# Editing a minibinder against a DUF1579 protein

The target is a DUF1579 domain-containing protein from Mesonia sp. K7.

Target sequence: MFSQSPCDTIEDYRRFDFWLGEWEVFSDGNKIAESSITLTKGNCGIIENYNPFNNAGGSSISYFDAADKKWKQEWVANGHVSHYVEPNHYTEGEMQLVAKHIDQKGNEFWLRMIYYYDKKQDSVRQLMERSTDNGVTWQKVFDGLYKRKTAN

Starting binder: DEREKLRRKNLEELLDAVRAAKASGSLSRAERERIFESAQRTGGRPEDFAVFLGDLDDLEKFVEKLLR

Modelled complex:
């Protein structure tokens, strides 16, 4: 009777569960997308299917990597892959992920995502920022508010 | 109808921002902000648009496909 995986019982694997669900996504009060976020088979990861109304969208898998004790996300869209990794600090109720990118001309830039869970509203803010100076300064490039779909 | 009109307006504003940046020959902070703000209104993700800032011709083609 020991078929339960560590993904079901170890708290590190459940740190991003606040993002699970069916969401409407807003920017500046305007609905821009819907998003479906579900567990992988075996509950070791989280899949987002992001469906914007006016753009192509994309998908991701997020997971806790026990080898280095960090959350990671692979965002896959439009012929591009972003490899996000949790930095060294942790704040309860937040998930922070950072990815280094190389553009078509070989220029380096960073994207970071910070997911803030608002327990009172049961909502998630996804703030994304870009740096071209190796993380010294950051420019906001996305600020989405996930609100639960009212289905039942 | 109204949703499609808004879709086209938002995508045309994004395309205008990209074309203006192409015409200037350099990509200033203000031009980047206009592109990201316009893309966000379409639901666009920074991963798409930030990578394409390395080649604005490719970005223009990407947005043109969305309008078709």
């Amino acid at each position: 009777m020991f078929s339960q995986s560590p993904c079901d019982t170890i708290e590190d694997y459940r740190r991003f569960d606040f993002w699970l669900g069916e969401w409407e996504v807003f920017s500046d009060g305007n609905k821009i997308a819907e998003s479906s976020i579900t567990l992988t088979k075996g509950n070791c990861g989280i899949i987002e299917n992001y469906n914007p109304f006016n753009n192509a969208g994309g998908s991701s898998i997020s997971y806790f990597d026990a080898a280095d004790k960090k959350w990671k996300q692979e965002w896959v869209a439009n012929g591009h892959v972003s490899h996000y990794v949790e930095p060294n600090h942790y704040t309860e109720g937040e998930m922070q992920l950072v990815a280094k990118h190389i553009d078509q001309k070989g220029n380096e830039f960073w994207l970071r995502m910070i997911y803030y869970y608002d327990k009172k509203q049961d909502s998630v803010r996804q703030l994304m920022e870009r740096s071209t100076d190796n993380g010294v300064t950051w420019q906001k490039v996305f600020d989405g508010l996930y609100k639960r779909k009212t289905a039942n | 109808d109204e949703r499609e009109k808004l879709r086209r307006k938002n995508l045309e504003e994004l395309l205008d921002a990209v074309r203006a940046a192409k015409a200037s020959g350099s990509l200033s902070r203000a031009e980047r902000e206009r592109i990201f703000e316009s893309a966000q209104r379409t639901g666009g993700r920074p991963e798409d648009f930030a990578v394409f800032l390395g080649d604005l011709d490719d970005l223009e083609k990407f947005v043109e496909k969305l309008l078709r």

Every structure and binding effect here is computed, not measured.

## 1. T42Y

Is T42Y bad news for binding? Prediction: yes, binding suffers.

In helix 2, the binder's Thr42 hydrogen-bonds to the target's Asn54 and Asn55, partly backbone to backbone. Tyrosine touches both but loses most of that bonding, so the ring may fit this loop less neatly. The starting design remains the template, the best design so far.

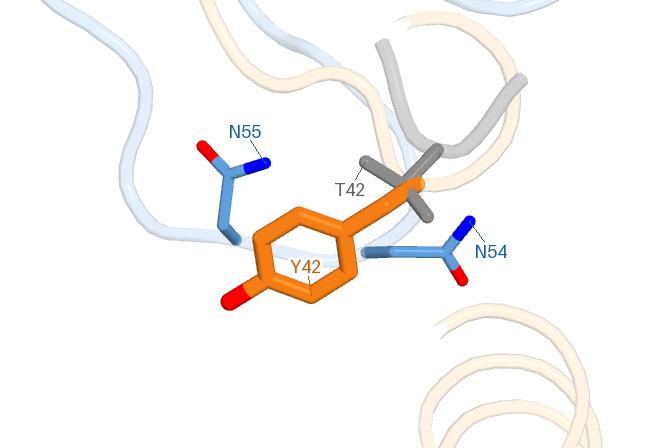
T42Y beside target Asn54 and Asn55, with the old side chain gray, the new one orange and target residues blue. The close-ups each come from a single predicted structure, whose polar contacts are dashed; the text counts only contacts that most of the models share.

## 2. Q40G and R45F

True or false: the Q40G/R45F mutant binds less tightly than the template? Prediction: true, far less tightly.

The binder's Gln40, in helix 2, hydrogen-bonds to target Ser27 and the Asp143 backbone. Arg45, in the following loop, forms a salt bridge with target Glu48 and lies against Tyr50, Trp75 and Phe142. The mutant cannot be placed reliably. Glycine has no side chain and phenylalanine no charge, so either could be responsible.

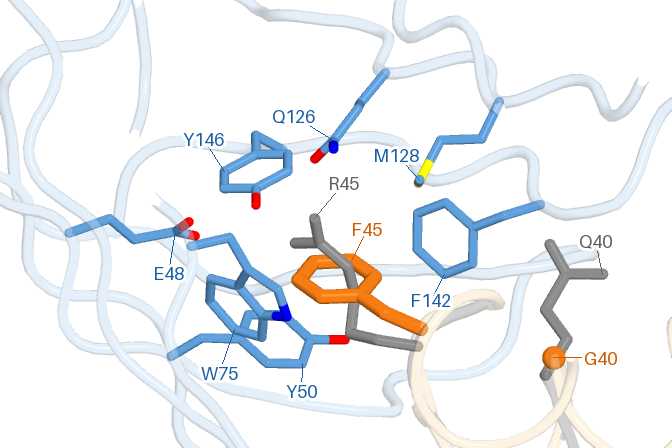
R45F and Q40G, with target residues including Glu48, Tyr50, Trp75 and Phe142.

## 3. R41T and E47K

Do R41T and E47K affect how the binder binds? Prediction: they seem to, as binding weakens sharply.

Binder Arg41, in helix 2, only grazes the target. Glu47, in helix 3, sits against target Trp75 and Leu111 and hydrogen-bonds to Tyr84. No trustworthy complex emerges. Reversing the charge at this well-connected position is the likelier cause, though the edits come together.

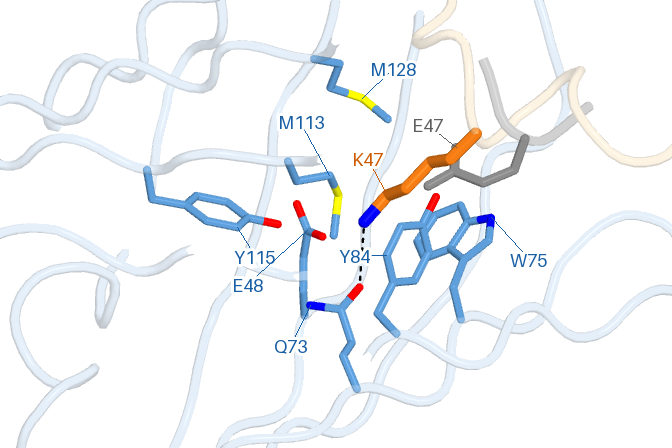
E47K, with target residues including Glu48, Trp75 and Tyr84.

## 4. F36K and A50L

Are F36K and A50L bad news for binding? Prediction: yes, binding suffers badly.

The binder's Phe36 (helix 2) rests against target Arg130 and Val141, and its Ala50 (helix 3) against Phe109. The mutant's placement is too uncertain to read. Lysine might repel Arg130, or leucine might crowd a spot sized for alanine.

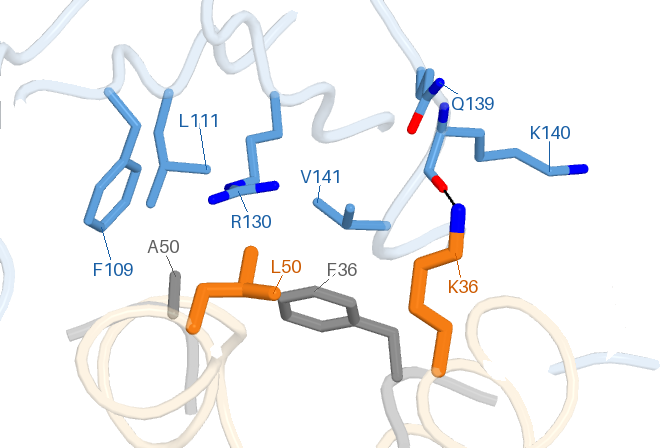
A50L and F36K, with target residues including Phe109, Arg130 and Val141.

## 5. D55Y

True or false: the D55Y mutant binds less tightly than the template? Prediction: true, it binds less tightly.

Binder Asp55, in the loop after helix 3, touches target Gln104, as does tyrosine. Nearby, the target's His80 gains a hydrogen bond from binder Asp48 and loses contact with Val51. These small shifts don't clearly explain the drop.

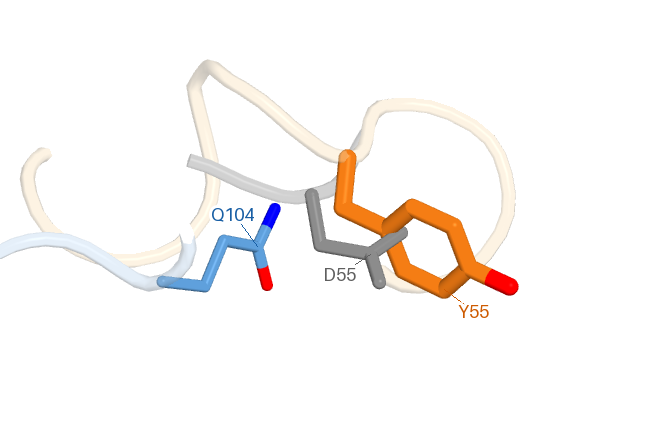
D55Y beside target Gln104.

## 6. R7M and D55P

Do R7M and D55P change how the binder binds? Prediction: it seems so, and binding weakens.

In helix 1, binder Arg7 touches target Asn54, and methionine adds Phe53. Pro55 still meets target Gln104, but binder Thr42 loses its hydrogen bonds to Asn54 and Asn55. Proline may constrain its loop awkwardly, though this pair can't assign blame. The template is unchanged.

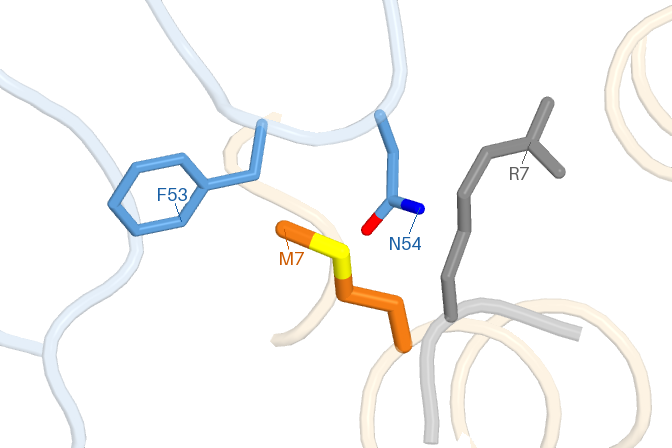
R7M beside target Phe53 and Asn54.

## 7. V51Y

Real talk: is V51Y bad news for binding? Prediction: no, good news, as binding rises.

Binder Val51, in helix 3, reaches only target His80. Tyrosine keeps that contact and extends to Asp103 and Gln104, while binder Asp58 also meets Gln104. A long ring with a polar tip plausibly suits this polar patch. This mutant becomes the template.

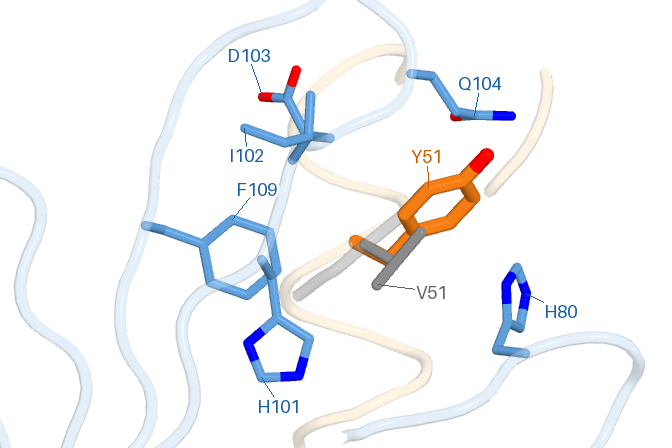
V51Y, with target residues including His80, Asp103 and Gln104.

## 8. R32Q and A50S

True or false: the R32Q/A50S mutant binds less tightly than the template? Prediction: false, it binds more tightly.

Binder Arg32, in helix 2, hydrogen-bonds to target Gln139 but brings a positive charge close to Arg130. Neutral glutamine hydrogen-bonds to Arg130 instead. Ser50 keeps alanine's contact with target Phe109 and also bonds to Arg130. Less repulsion and new bonds could both help, and both edits join the template.

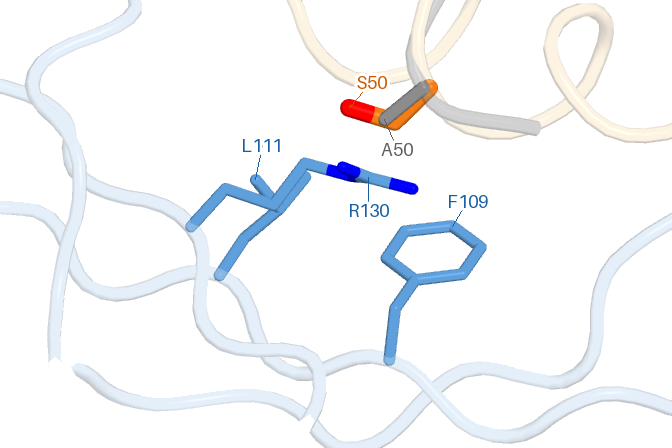
A50S beside target Phe109, Leu111 and Arg130.

## 9. F36Y and E47I

Do F36Y and E47I affect binding? Prediction: they appear to, with binding weakening.

Binder Tyr36 keeps phenylalanine's contacts with target Arg130 and Val141. Ile47 gives up glutamate's contact with target Trp75 and its hydrogen bond to Tyr84, meeting His80, His101 and Phe109 instead. Binder Ser50 also loses its bond to Arg130. The missing polar tip at 47 is a plausible cause, but isn't isolated.

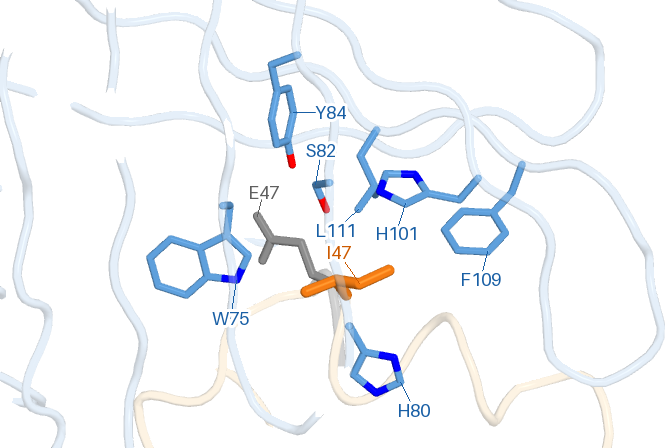
E47I, with target residues including Trp75, His80, Tyr84 and Phe109.

## 10. R7M

Is R7M on its own bad news for binding? Prediction: no, it's neutral news.

The binder's Met7 again adds target Phe53 to arginine's Asn54 contact, while Thr42 loses backbone bonds to that loop. Gains and losses may cancel, and the template keeps Arg7. This points toward D55P as the problem in mutant 6, although the template has changed since.

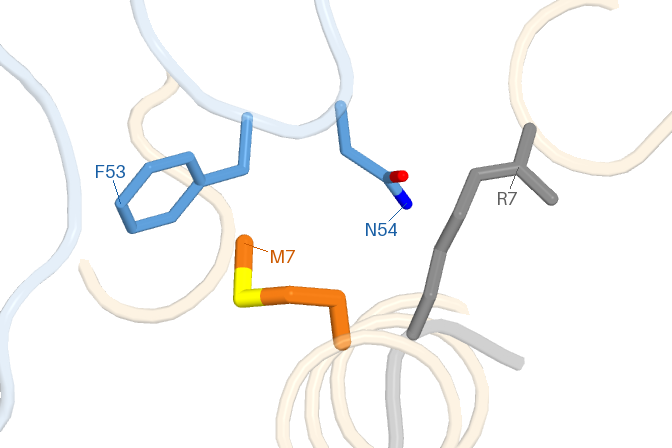
R7M next to target Phe53 and Asn54.

## 11. E47Q and D48I

True or false: the E47Q/D48I mutant binds less tightly than the template? Prediction: false, binding is tighter.

Both sites are in binder helix 3. Gln47 preserves glutamate's hydrogen bond to target Tyr84 and its contacts with Trp75 and Leu111. Ile48 gives up aspartate's bond to target Asn78 but lies against both Asn78 and His80, and binder Arg45 regains its salt bridge to Glu48. Shedding two negative charges may make this partly aromatic surface easier to cover. The template takes both edits.

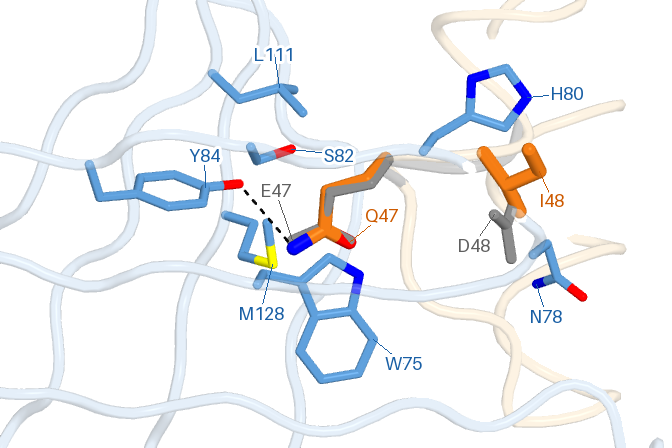
E47Q and D48I, with target residues including Trp75, Asn78, His80 and Tyr84.

## 12. E33D and D55G

Do E33D and D55G alter how the binder binds? Prediction: they seem to, and binding falls steeply.

In binder helix 2, Asp33 hydrogen-bonds to target Gln139, which glutamate only brushed. Gly55, like the template's aspartate, hardly meets target Gln104. Yet the whole binder shifts, and its Gln32 and Phe36 lose target Arg130. Glycine may loosen the loop, but the local contacts don't explain the move.

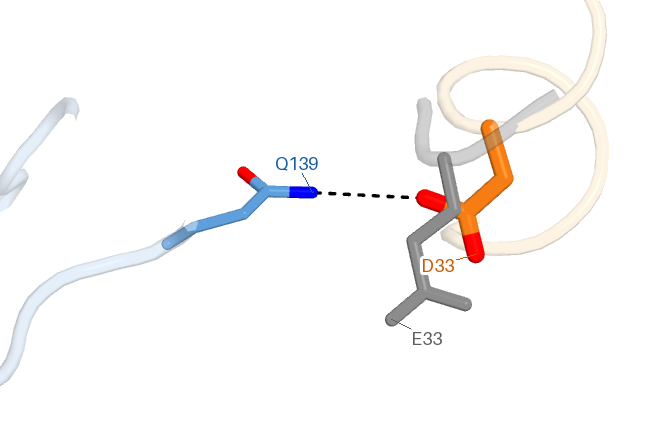
E33D beside target Gln139.

## 13. Q32R and L53K

Are Q32R and L53K bad news for binding? Prediction: yes, binding suffers greatly.

Binder Gln32 hydrogen-bonds to target Arg130, and Leu53, in helix 3, just skims it. The edits put two positive charges near that arginine, and no dependable binding arrangement results. Repulsion is a reasonable guess. Since earlier designs tolerated Arg32, Lys53 or the combination is the stronger suspect.

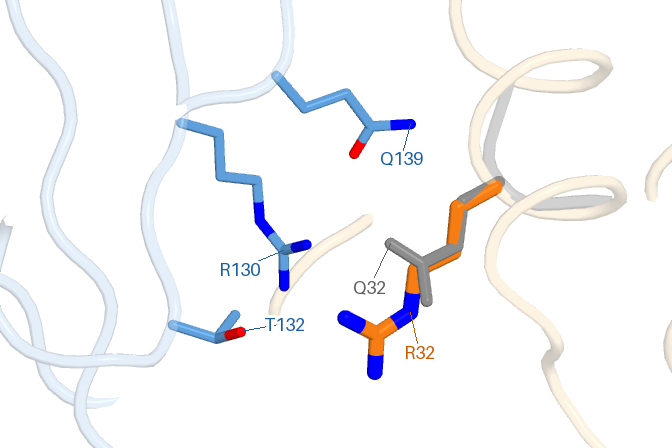
Q32R, with the mutant overlaid on the template's pose, near target Arg130, Thr132 and Gln139.

## 14. R41K and Y51G

True or false: the R41K/Y51G mutant binds less tightly than the template? Prediction: true, binding is weaker.

Binder Lys41 grazes target Ile32 much as arginine does. Gly51 abandons tyrosine's contacts with target His80, Asp103 and Gln104, and binder Phe52 and Asp58 lose Gln104 too. The missing ring probably explains the drop, in line with mutant 7.

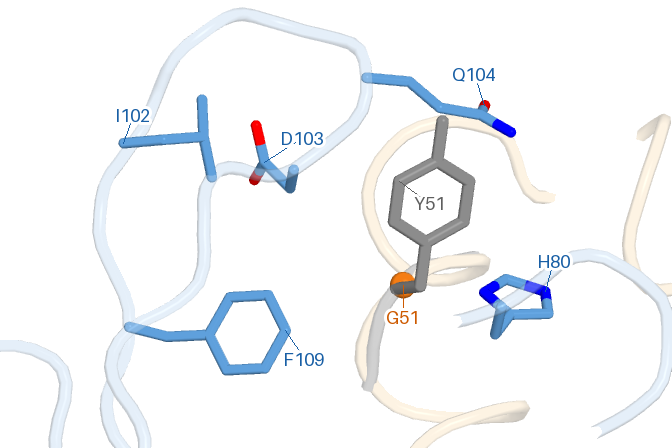
Y51G, with target residues including His80, Asp103 and Gln104.

## 15. F36Q and P46G

Do F36Q and P46G affect binding? Prediction: it appears so, with binding much weaker.

Binder Gln36 keeps target Val141 but loses phenylalanine's contact with Arg130. Pro46, at the start of helix 3, nestles against target Met128, Val141 and Phe142, which glycine scarcely reaches. Both edits strip nonpolar surface from a hydrophobic patch, and glycine may also destabilize the helix.

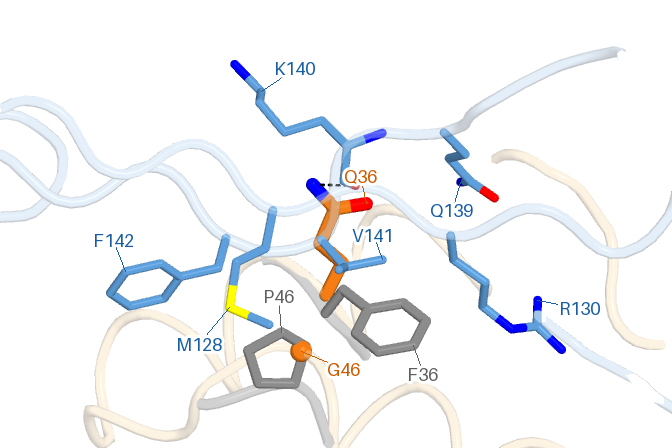
P46G and F36Q, with target residues including Met128, Arg130, Val141 and Phe142.

## 16. D55N

Is D55N bad news for binding? Prediction: no, binding stays about level.

The binder's Asn55 sits a little more snugly against target Gln104 than aspartate, and other contacts hold. With shape preserved, the charge seems dispensable. The template keeps Asp55.

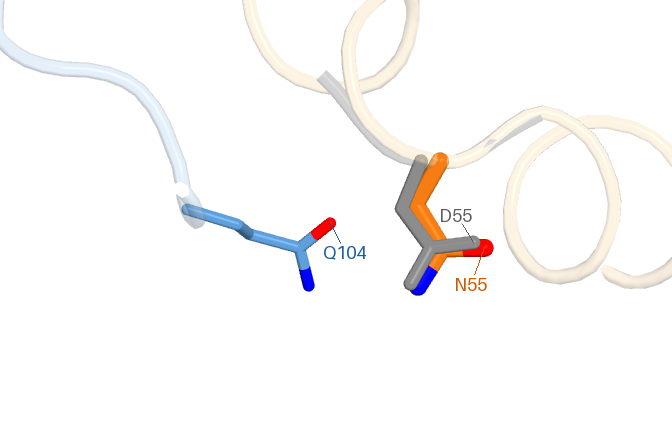
D55N beside target Gln104.

## 17. R3A and F52T

True or false: the R3A/F52T mutant binds less tightly than the template? Prediction: true, by a wide margin.

Binder Arg3, in helix 1, touches target Phe53 but sits near the like-charged Lys31. Phe52, in helix 3, leans on target Gln104. With both shortened, the binder has no convincing placement. Lost contact surface or a less stable fold could be responsible, and the template stands.

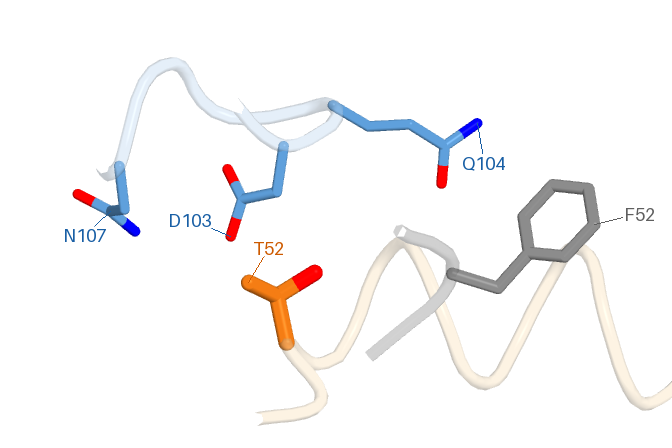
F52T, with the mutant overlaid on the template's pose, near target Asp103, Gln104 and Asn107.

## What this target wants

The best design is mutant 11, carrying R32Q, E47Q, D48I, A50S and V51Y. It is predicted to bind far better than the start, with a confidently modelled interface.

Final binder: DEREKLRRKNLEELLDAVRAAKASGSLSRAEQERIFESAQRTGGRPQIFSYFLGDLDDLEKFVEKLLR

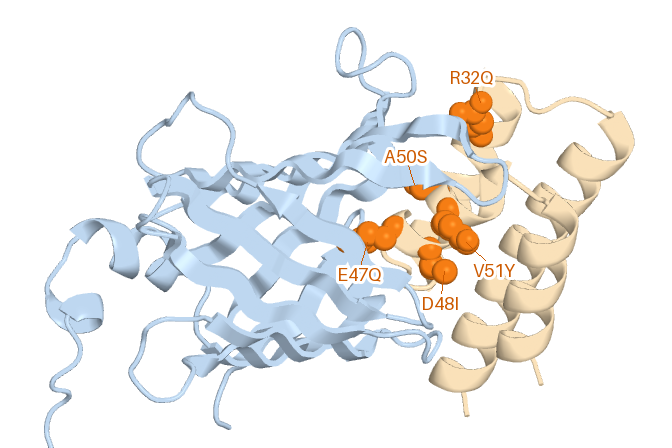
The final complex, with the target pale blue, the binder pale orange and the changed side chains as orange spheres.

The predictions favor an interface carried by binder helices 2 and 3 and the loop between them. Keep Arg45 for target Glu48 and its aromatic neighbors, and nonpolar Phe36 and Pro46 over the patch around target Val141. Binder Gln40 and Thr42 supply hydrogen bonds to the target's Asp143 backbone and Asn54.

Along helix 3, they favor a neutral hydrogen bonder at 47 for target Tyr84, a hydrophobic side chain at 48 against Asn78 and His80, and a small one at 50 beside Phe109. Tyrosine at 51, reaching target His80, Asp103 and Gln104, is the only gain traced to a single edit, and Phe52 beside it looks worth keeping. Binder position 32 suits a neutral polar partner for target Arg130, and 55 accepts aspartate or asparagine.

The predictions argue against positive charge near target Arg130 or at binder position 47, tyrosine at 42 or 55, and glycine in place of interface side chains. Most of these warnings come from paired edits, so they are firmer for the pairs than for any one position.